# A nanobody CDR3 against the exposed strand of a putative pre-16S rRNA nuclease

## The tyrosine strand and its surroundings

The most distinctive feature of this site was a tyrosine on a strand at the target's surface, flanked by a helix rich in arginine and by a basic C-terminal stretch. The target was the putative pre-16S rRNA nuclease from Candidatus Azambacteria, possibly one domain of it. The binder was a nanobody of 125 residues, numbered here sequentially rather than by an antibody scheme.

Target sequence: MKYLGIDYGEKRIGIAVSDDNGMIAFPHATIENISSTLAEIKKICDAEKPVQIVIGMPMLIGEVSPFMRTIRMFGDALARFVQIPVVYENEIFTTKMATRDGAKKNTLDQSSAALILQSWIDRNRKKE

Starting nanobody: DVQLVESGGGLVQPGGSLRLSCAASGRTFSRNAMGWFRQAPGKEREFVVAISGGGITIDAVSLEGRFTISRDNAKNTVYLQINSLRPEDTAVYYCASIEADILVMSSNEFLYDYWGQGTLVTVSS

In silico complex, binder last:
Amino acid sequence: MKYLGIDYGEKRIGIAVSDDNGMIAFPHATIENISSTLAEIKKICDAEKPVQIVIGMPMLIGEVSPFMRTIRMFGDALARFVQIPVVYENEIFTTKMATRDGAKKNTLDQSSAALILQSWIDRNRKKE
Amino acid sequence: DVQLVESGGGLVQPGGSLRLSCAASGRTFSRNAMGWFRQAPGKEREFVVAISGGGITIDAVSLEGRFTISRDNAKNTVYLQINSLRPEDTAVYYCASIEADILVMSSNEFLYDYWGQGTLVTVSS
Repeated sequence: MKYLGIDYGEKRIGIAVSDDNGMIAFPHATIENISSTLAEIKKICDAEKPVQIVIGMPMLIGEVSPFMRTIRMFGDALARFVQIPVVYENEIFTTKMATRDGAKKNTLDQSSAALILQSWIDRNRKKE
Repeated sequence: DVQLVESGGGLVQPGGSLRLSCAASGRTFSRNAMGWFRQAPGKEREFVVAISGGGITIDAVSLEGRFTISRDNAKNTVYLQINSLRPEDTAVYYCASIEADILVMSSNEFLYDYWGQGTLVTVSS
């Protein structure tokens, strides 16, 4: 079973795809966030055939920001457009790891998508 | 506004089973994603299971499939079936709801718009 990971940005969107067994996330692509974005993601879905889409949700403690609402509108529209279930995953786990280890803040959008997807896989991994 | 009321908690023995109910009032229940979370004493609230408006489910893999969510849209109710209960399952169990597309759900507690008061499940040894 393959999974698709998304790091949503207002200008760019990072895409990650898991291996065929849904165990390891790999960076896949970075695309522009423009009017054709849903169609571009559909092309990736048609090729990779994921059964679940995971969208990162930036973490603000105790609050839902306007940006979080924007991500929900995007993810809800994507789910309807490709007819693949969407789950929103808290990004705090990936951000906390990067900050603690002194990691660079310059992670590529598709690499951020892979961290988001890998975090979800690790929390929701099916046994073989 | 949506109001959520959990019921069915109580004292159970290890290895037993329990079914929790969450009755929803208000509009748009059948489109909402519903989730169960739990909080053990001294611990952070954690995700248990969720179900989308369309009936698609996810669960925390660490719970080994012992927790099953189902929904009855005619009664505006979700259920949590808990099997093979263990002492570490002792917690307050919370029902929560998101207004979202029928294919959408979340394990992220901060996206849930409405929360119940919780029901206590105690597993004795």

The tyrosine is target Tyr88. In the starting model, four binder residues of CDR3 met it: Val104, Met105, Ser106 and Leu111. Binder Leu103 and Met105 paired through their backbones with target Val86, and Met105 also with Tyr88, so that CDR3 ran along the strand. Binder Asp101 faced Arg80 on the target helix, while Ile56 and Val61 reached Pro85, Asn124 and Arg125 of the target.

Structures and outcomes alike were computed: each verdict came from a structure prediction model's view of the interface, and nothing was measured at the bench. Each variant was compared with the current lead, the best design up to that point.

## The CDR3 stretch along Val86 and Tyr88

The first variant was S106I, in the middle of CDR3. Ser106 lay against target Tyr88, and its side chain hydrogen-bonded to that residue's backbone. The substitution was predicted to be deleterious, and the starting design remained the current lead. No reliable placement was obtained for Ile106. A likely reason is that isoleucine has no hydroxyl with which to replace the serine's hydrogen bond.

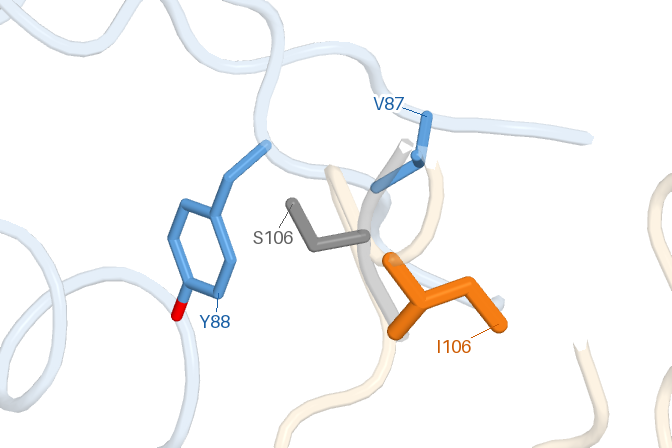
S106I laid onto the earlier design's pose, with the old side chain in gray, the new one in orange and target Val87 and Tyr88 in blue. These views use one predicted model apiece and draw its polar contacts as dashes; only those that persist from model to model count as bonds in the text.

Next came L103F. Leu103 nestled against target Ala79 and Gln83, while its backbone paired with that of Val86. Computed binding went down, so leucine was kept. The model did not settle the position of Phe103; the larger, rigid aromatic ring may have been too big for the space that leucine filled.

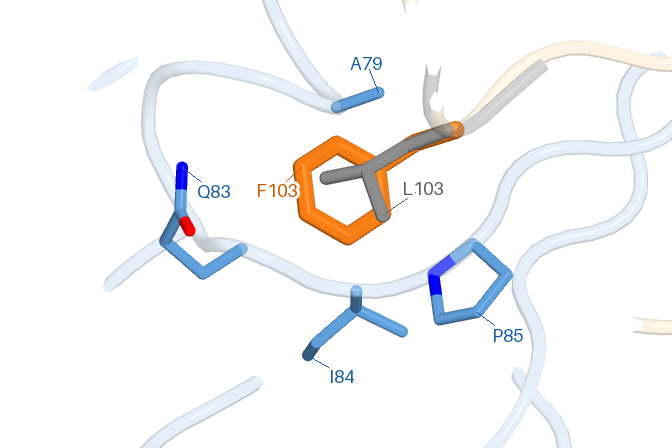
L103F beside target Ala79, Gln83, Ile84 and Pro85.

The same leucine was then shortened in L103A, with the same contacts to Ala79, Gln83 and Val86 at stake. This variant, too, was expected to hurt, and the lead stood. Ala103 had no dependable modelled contacts. Alanine offers much less nonpolar surface than leucine, which probably weakened the contact with the helix.

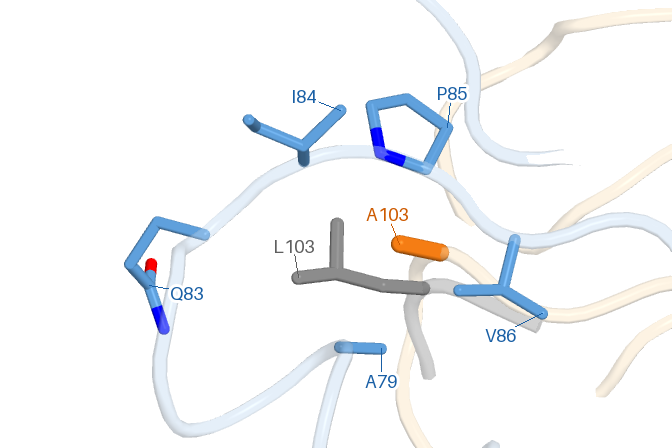
L103A beside target Ala79, Gln83, Ile84, Pro85 and Val86.

V104H changed the neighboring residue, whose side chain sat between target Asp76 on the helix and Tyr88 on the strand. The modelled interaction got weaker, and Val104 stayed in the lead. His104 could not be placed with confidence. Histidine is larger and more polar than valine, and so perhaps a poorer fit for a spot held by a compact nonpolar group.

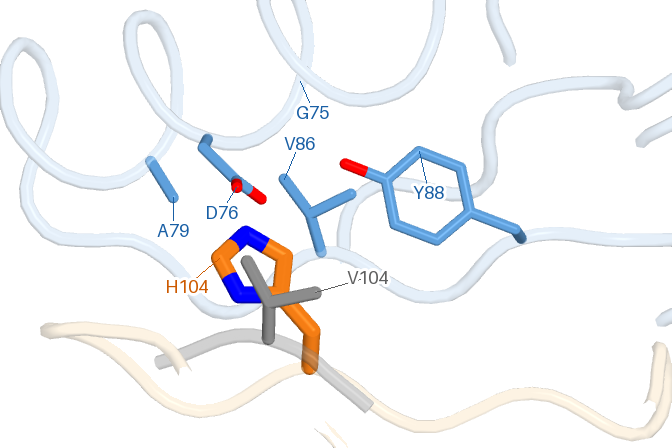
V104H beside target Gly75, Asp76, Ala79, Val86 and Tyr88.

## The end of CDR3 near Met57 and Arg72

L111V trimmed a residue late in CDR3. Leu111 rested on target Met57 and Tyr88. The substitution was predicted to stabilize the complex, and the variant became the current lead. Val111 kept both neighbors and added Arg72, which it touched and also reached with a backbone hydrogen bond. Elsewhere, Leu103 lost its contact with Ala79 and Asn108 its contact with Asn90. The smaller side chain may have let this part of the loop sit closer to Arg72.

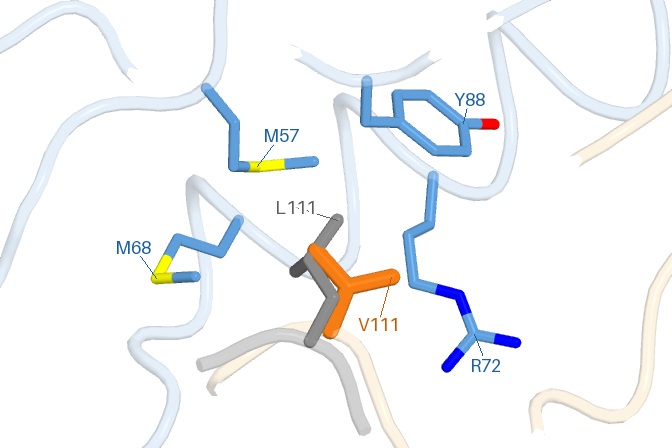
L111V beside target Met57, Met68, Arg72 and Tyr88.

D113Y followed, built on the Val111 lead. There, binder Asp113 formed a salt bridge with target Arg72. The complex was predicted to be strongly destabilized, and the lead did not change. The position of Tyr113 was left uncertain. Tyrosine carries no negative charge, so it could not have maintained the salt bridge.

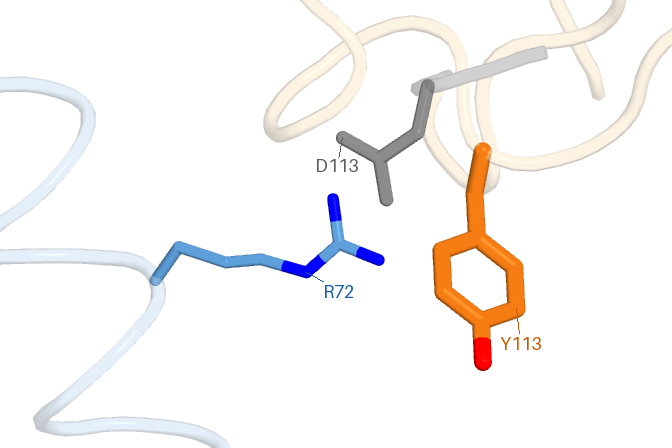
D113Y beside target Arg72.

A double variant, E99A with D113T, altered two binder residues near that same arginine. Glu99 reached Arg72 through a backbone hydrogen bond, and Asp113 through its salt bridge. Computed binding went down sharply, and both acids were retained. Neither new residue had a trustworthy placement. Together the substitutions removed two negative charges near a positive one, a plausible cause, although the pair does not show how much each contributed.

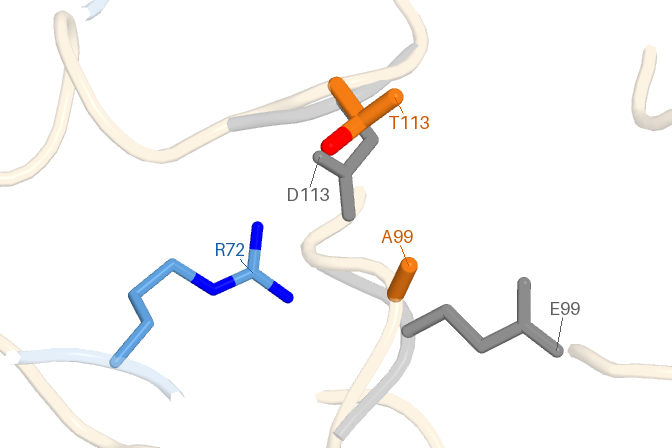
E99A and D113T laid onto the earlier design's pose, beside target Arg72.

## The helix-facing side of CDR3, and its neighbors

D101S addressed the residue nearest target Arg80. In the lead as modelled at this stage, Asp101 made only light contact with Ala79 and Arg80, whereas the starting model had shown a salt bridge to Arg80. The variant was predicted to be highly deleterious and was not carried forward. Ser101 had no clear modelled position. Serine is polar but uncharged, so any attraction to the arginine would have been reduced.

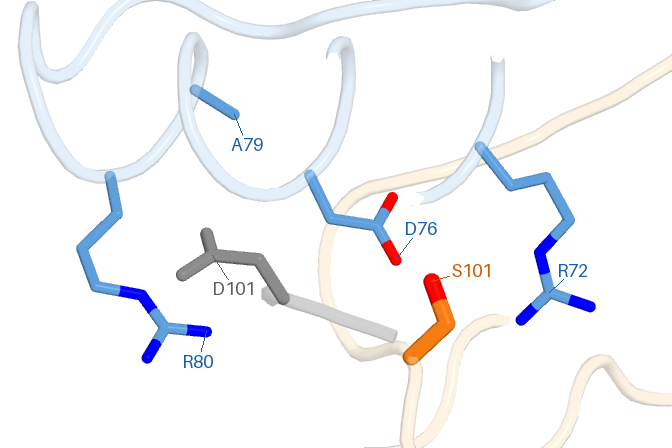
D101S laid onto the earlier design's pose, beside target Arg72, Asp76, Ala79 and Arg80.

L103V and V111L were then combined, which shortened one side chain and restored the original leucine at the other position. Leu103 touched target Gln83 and Pro85 and paired with Val86; Val111 touched Met57, Arg72 and Tyr88. The modelled interaction became far weaker, leaving Leu103 and Val111 in the lead. Neither replacement was confidently placed. Position 111 had already favored valine over leucine, but the share owed to L103V cannot be separated out.

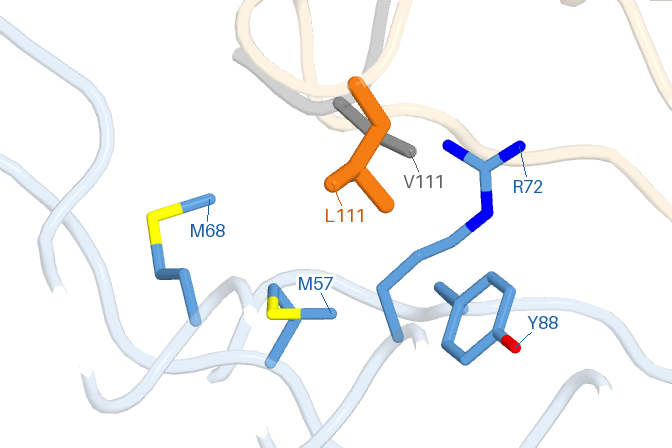
V111L beside target Met57, Met68, Arg72 and Tyr88.

S106P returned to the serine whose side chain hydrogen-bonded to the backbone of target Tyr88. A large loss was predicted, and Ser106 was kept. Pro106 had no reliable pose. Like isoleucine, proline lacks a hydroxyl, so the serine's hydrogen bond could not have been kept.

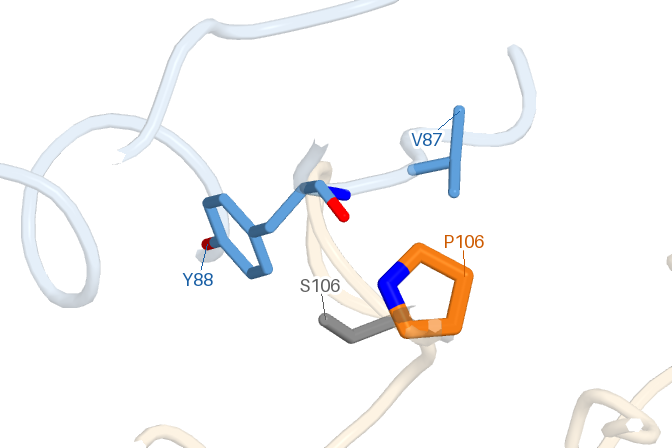
S106P laid onto the earlier design's pose, beside target Val87 and Tyr88.

D59I and D101I replaced two aspartates at once, one in CDR2 and one in CDR3. Asp59 sat at the margin of target Arg123 and Asn124, and Asp101 at that of Ala79 and Arg80. Together they were expected to hurt badly, and the lead kept both acids. Both isoleucines were left without a settled position. Exchanging negative charge for nonpolar bulk near arginines is a likely cause, though the result cannot be assigned to either site.

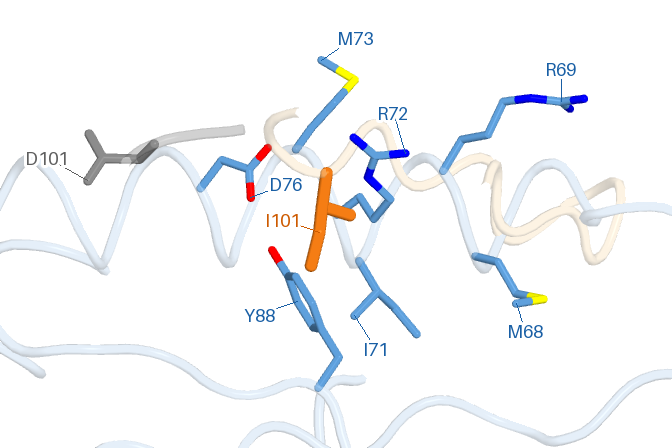
D101I laid onto the earlier design's pose, beside target Met68, Arg69, Ile71, Arg72, Met73, Asp76 and Tyr88.

## The hydroxyl at position 106, and the loop around it

S106T again concerned the residue resting against target Tyr88 and bonded to its backbone. This substitution was predicted to be beneficial, and Thr106 entered the current lead. Threonine kept both the contact and the side-chain hydrogen bond. Ile98 now touched Arg72 and Asn108 touched Asn90, while the backbone bond from Val111 to Arg72 disappeared. Threonine probably succeeded where isoleucine and proline had not because it retains the hydroxyl.

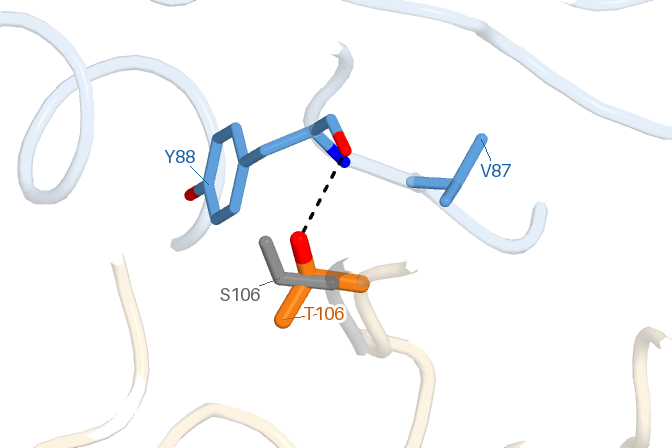
S106T beside target Val87 and Tyr88.

N108F placed an aromatic ring where Asn108 had touched target Asn90. Computed binding fell steeply, and asparagine stayed in the lead. Phe108 actually gained neighbors, meeting Met57, Tyr88, Glu89 and Asn90, but the whole binder shifted. Phe110 gained contacts with Met57 and Val64, and Thr57 a backbone bond to Lys127. In exchange, Ile56 lost Pro85, Val61 lost its backbone pairing with Arg123, and Ile98 lost Arg72. The bulky ring may have gained local contact at the expense of the wider fit.

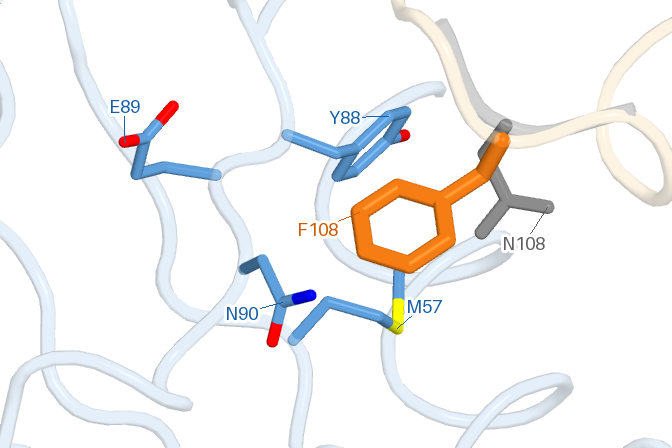
N108F beside target Met57, Tyr88, Glu89 and Asn90, with the old binder laid onto the new pose.

A100V enlarged a small residue that only grazed target Asp76. The complex was predicted to be much less stable, so Ala100 remained. Val100 made fuller contact with Asp76, and Asn108 gained Met57, but Val104 lost Asp76 and Phe110 lost Met59. The added bulk may have crowded out Val104, whose place beside Asp76 it appeared to take.

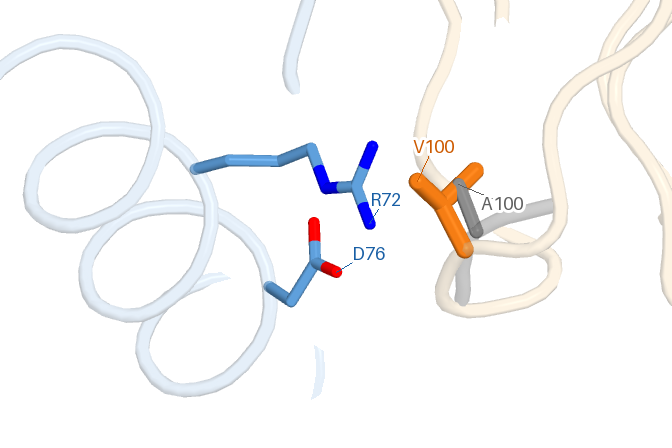
A100V beside target Arg72 and Asp76.

## The acid facing Arg80, and the CDR2 edge

D101E lengthened the acid at position 101 while keeping its charge. In the Thr106 lead, Asp101 lay against target Asp76 and Arg80 and formed a salt bridge with Arg80. The substitution was predicted to be strongly deleterious, and aspartate was kept. No firm placement emerged for Glu101. Since the charge was unchanged, the extra length is the likelier source of trouble in this setting.

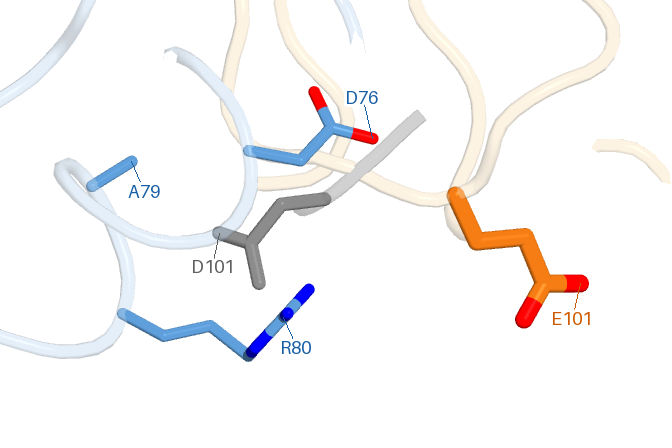
D101E laid onto the earlier design's pose, beside target Asp76, Ala79 and Arg80.

N108F came back, now paired with V111I. Asn108 touched target Asn90, and Val111 touched Met57, Arg72 and Tyr88. The modelled interaction again got much weaker, and neither substitution was adopted. Both new side chains lacked a dependable position. N108F had been harmful alone, so this result says little about isoleucine at 111.

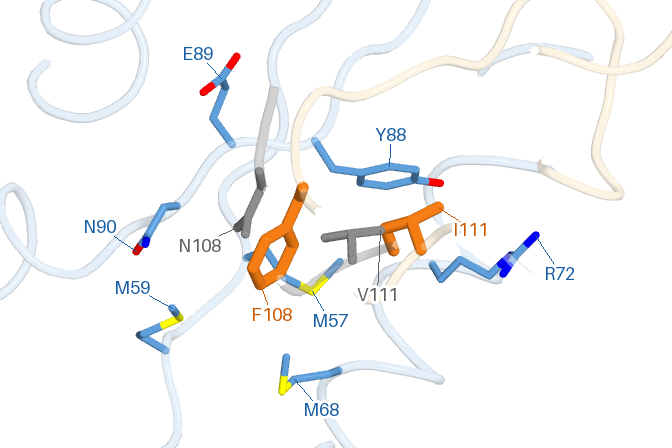
N108F and V111I beside target Met57, Met59, Met68, Arg72, Tyr88, Glu89 and Asn90.

I58M moved to CDR2, where Ile58 leaned on target Arg125. A large drop in computed binding followed, and isoleucine stayed. Met58 was not confidently positioned. Methionine is longer and more flexible than isoleucine, which may suit this contact less well.

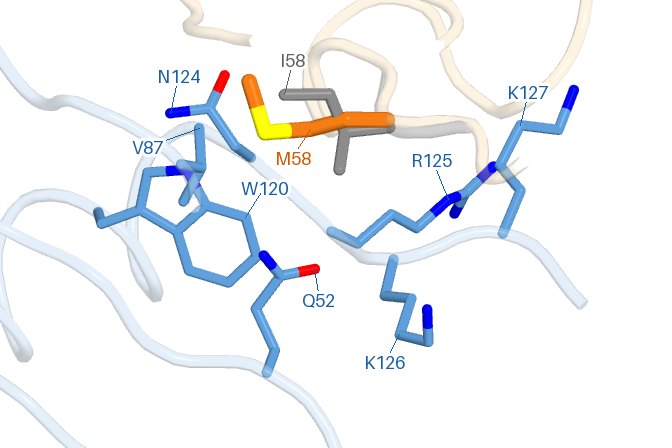
I58M laid onto the earlier design's pose, beside target Gln52, Val87, Trp120, Asn124, Arg125, Lys126 and Lys127.

D101E was tried once more, this time together with T106S. Asp101 held its salt bridge with target Arg80, and Thr106 its side-chain bond to the backbone of Tyr88. The pair was predicted to stabilize the complex and became the current lead. Glu101 and Ser106 reproduced the contacts of the residues they replaced. Ile58 gained Val87, Leu103 gained Ile84, and Ser107 gained a side-chain bond to the backbone of Tyr88, while Asp113 lost its salt bridge with Arg72. D101E alone had hurt, and T106S alone would have restored an earlier, lower-ranked lead, so the benefit appears to lie in the combination. The contacts do not explain why.

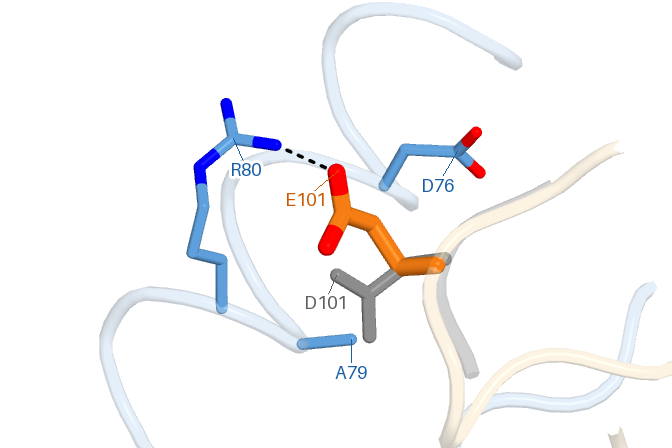
D101E beside target Asp76, Ala79 and Arg80.

## The final interface

That last variant was the best design overall, and its computed binding was far better than that of the starting nanobody. With Ser106 restored, only D101E and L111V separated the two.

Final nanobody: DVQLVESGGGLVQPGGSLRLSCAASGRTFSRNAMGWFRQAPGKEREFVVAISGGGITIDAVSLEGRFTISRDNAKNTVYLQINSLRPEDTAVYYCASIEAEILVMSSNEFVYDYWGQGTLVTVSS

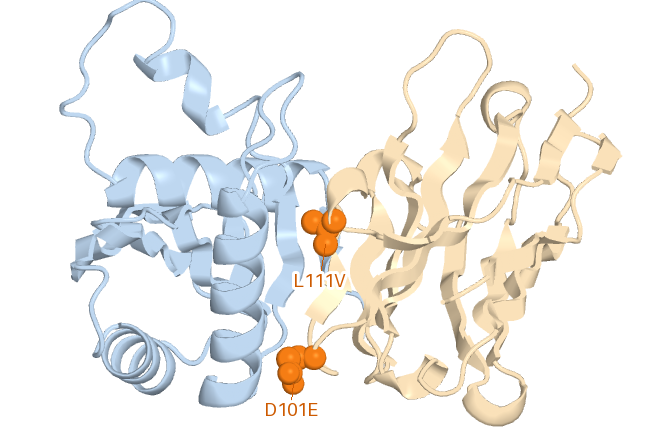
The final complex, with the target in pale blue, the binder in pale orange and the side chains that differ from the start as orange spheres.

## What this target wants from a binder

The predictions favored a CDR3 that runs along the target strand from Val86 to Asn90, with backbone pairing to Val86 and Tyr88. Position 106 called for a small side chain with a hydroxyl: serine and threonine both worked, with the better choice depending on position 101, whereas isoleucine and proline were harmful. Position 103 favored leucine over both phenylalanine and alanine; valine failed only in company. At 104, valine was preferred to histidine, and at 111, valine to leucine, with isoleucine unresolved.

Toward the helix, the predictions favored an acid at 101 to face Arg80. Serine hurt there, and glutamate helped only alongside Ser106. Asp113 also seemed worth keeping, although its salt bridge with Arg72 was absent from the final model and its role may be indirect. Ala100 was best left small, and Asn108 was best not replaced by phenylalanine, whose extra contacts came with a shifted pose.

In CDR2, Ile58 was favored over methionine at a site that finally included Val87, Trp120 and Arg125. Asp59 formed salt bridges with target Arg125 and Lys127 in the final model, which argues for an acid, though its replacement was never tested alone. What the predictions advised against, overall, was losing negative charge near the target's arginines, losing the hydroxyl beside Tyr88, and adding bulk where the loop was already closely fitted.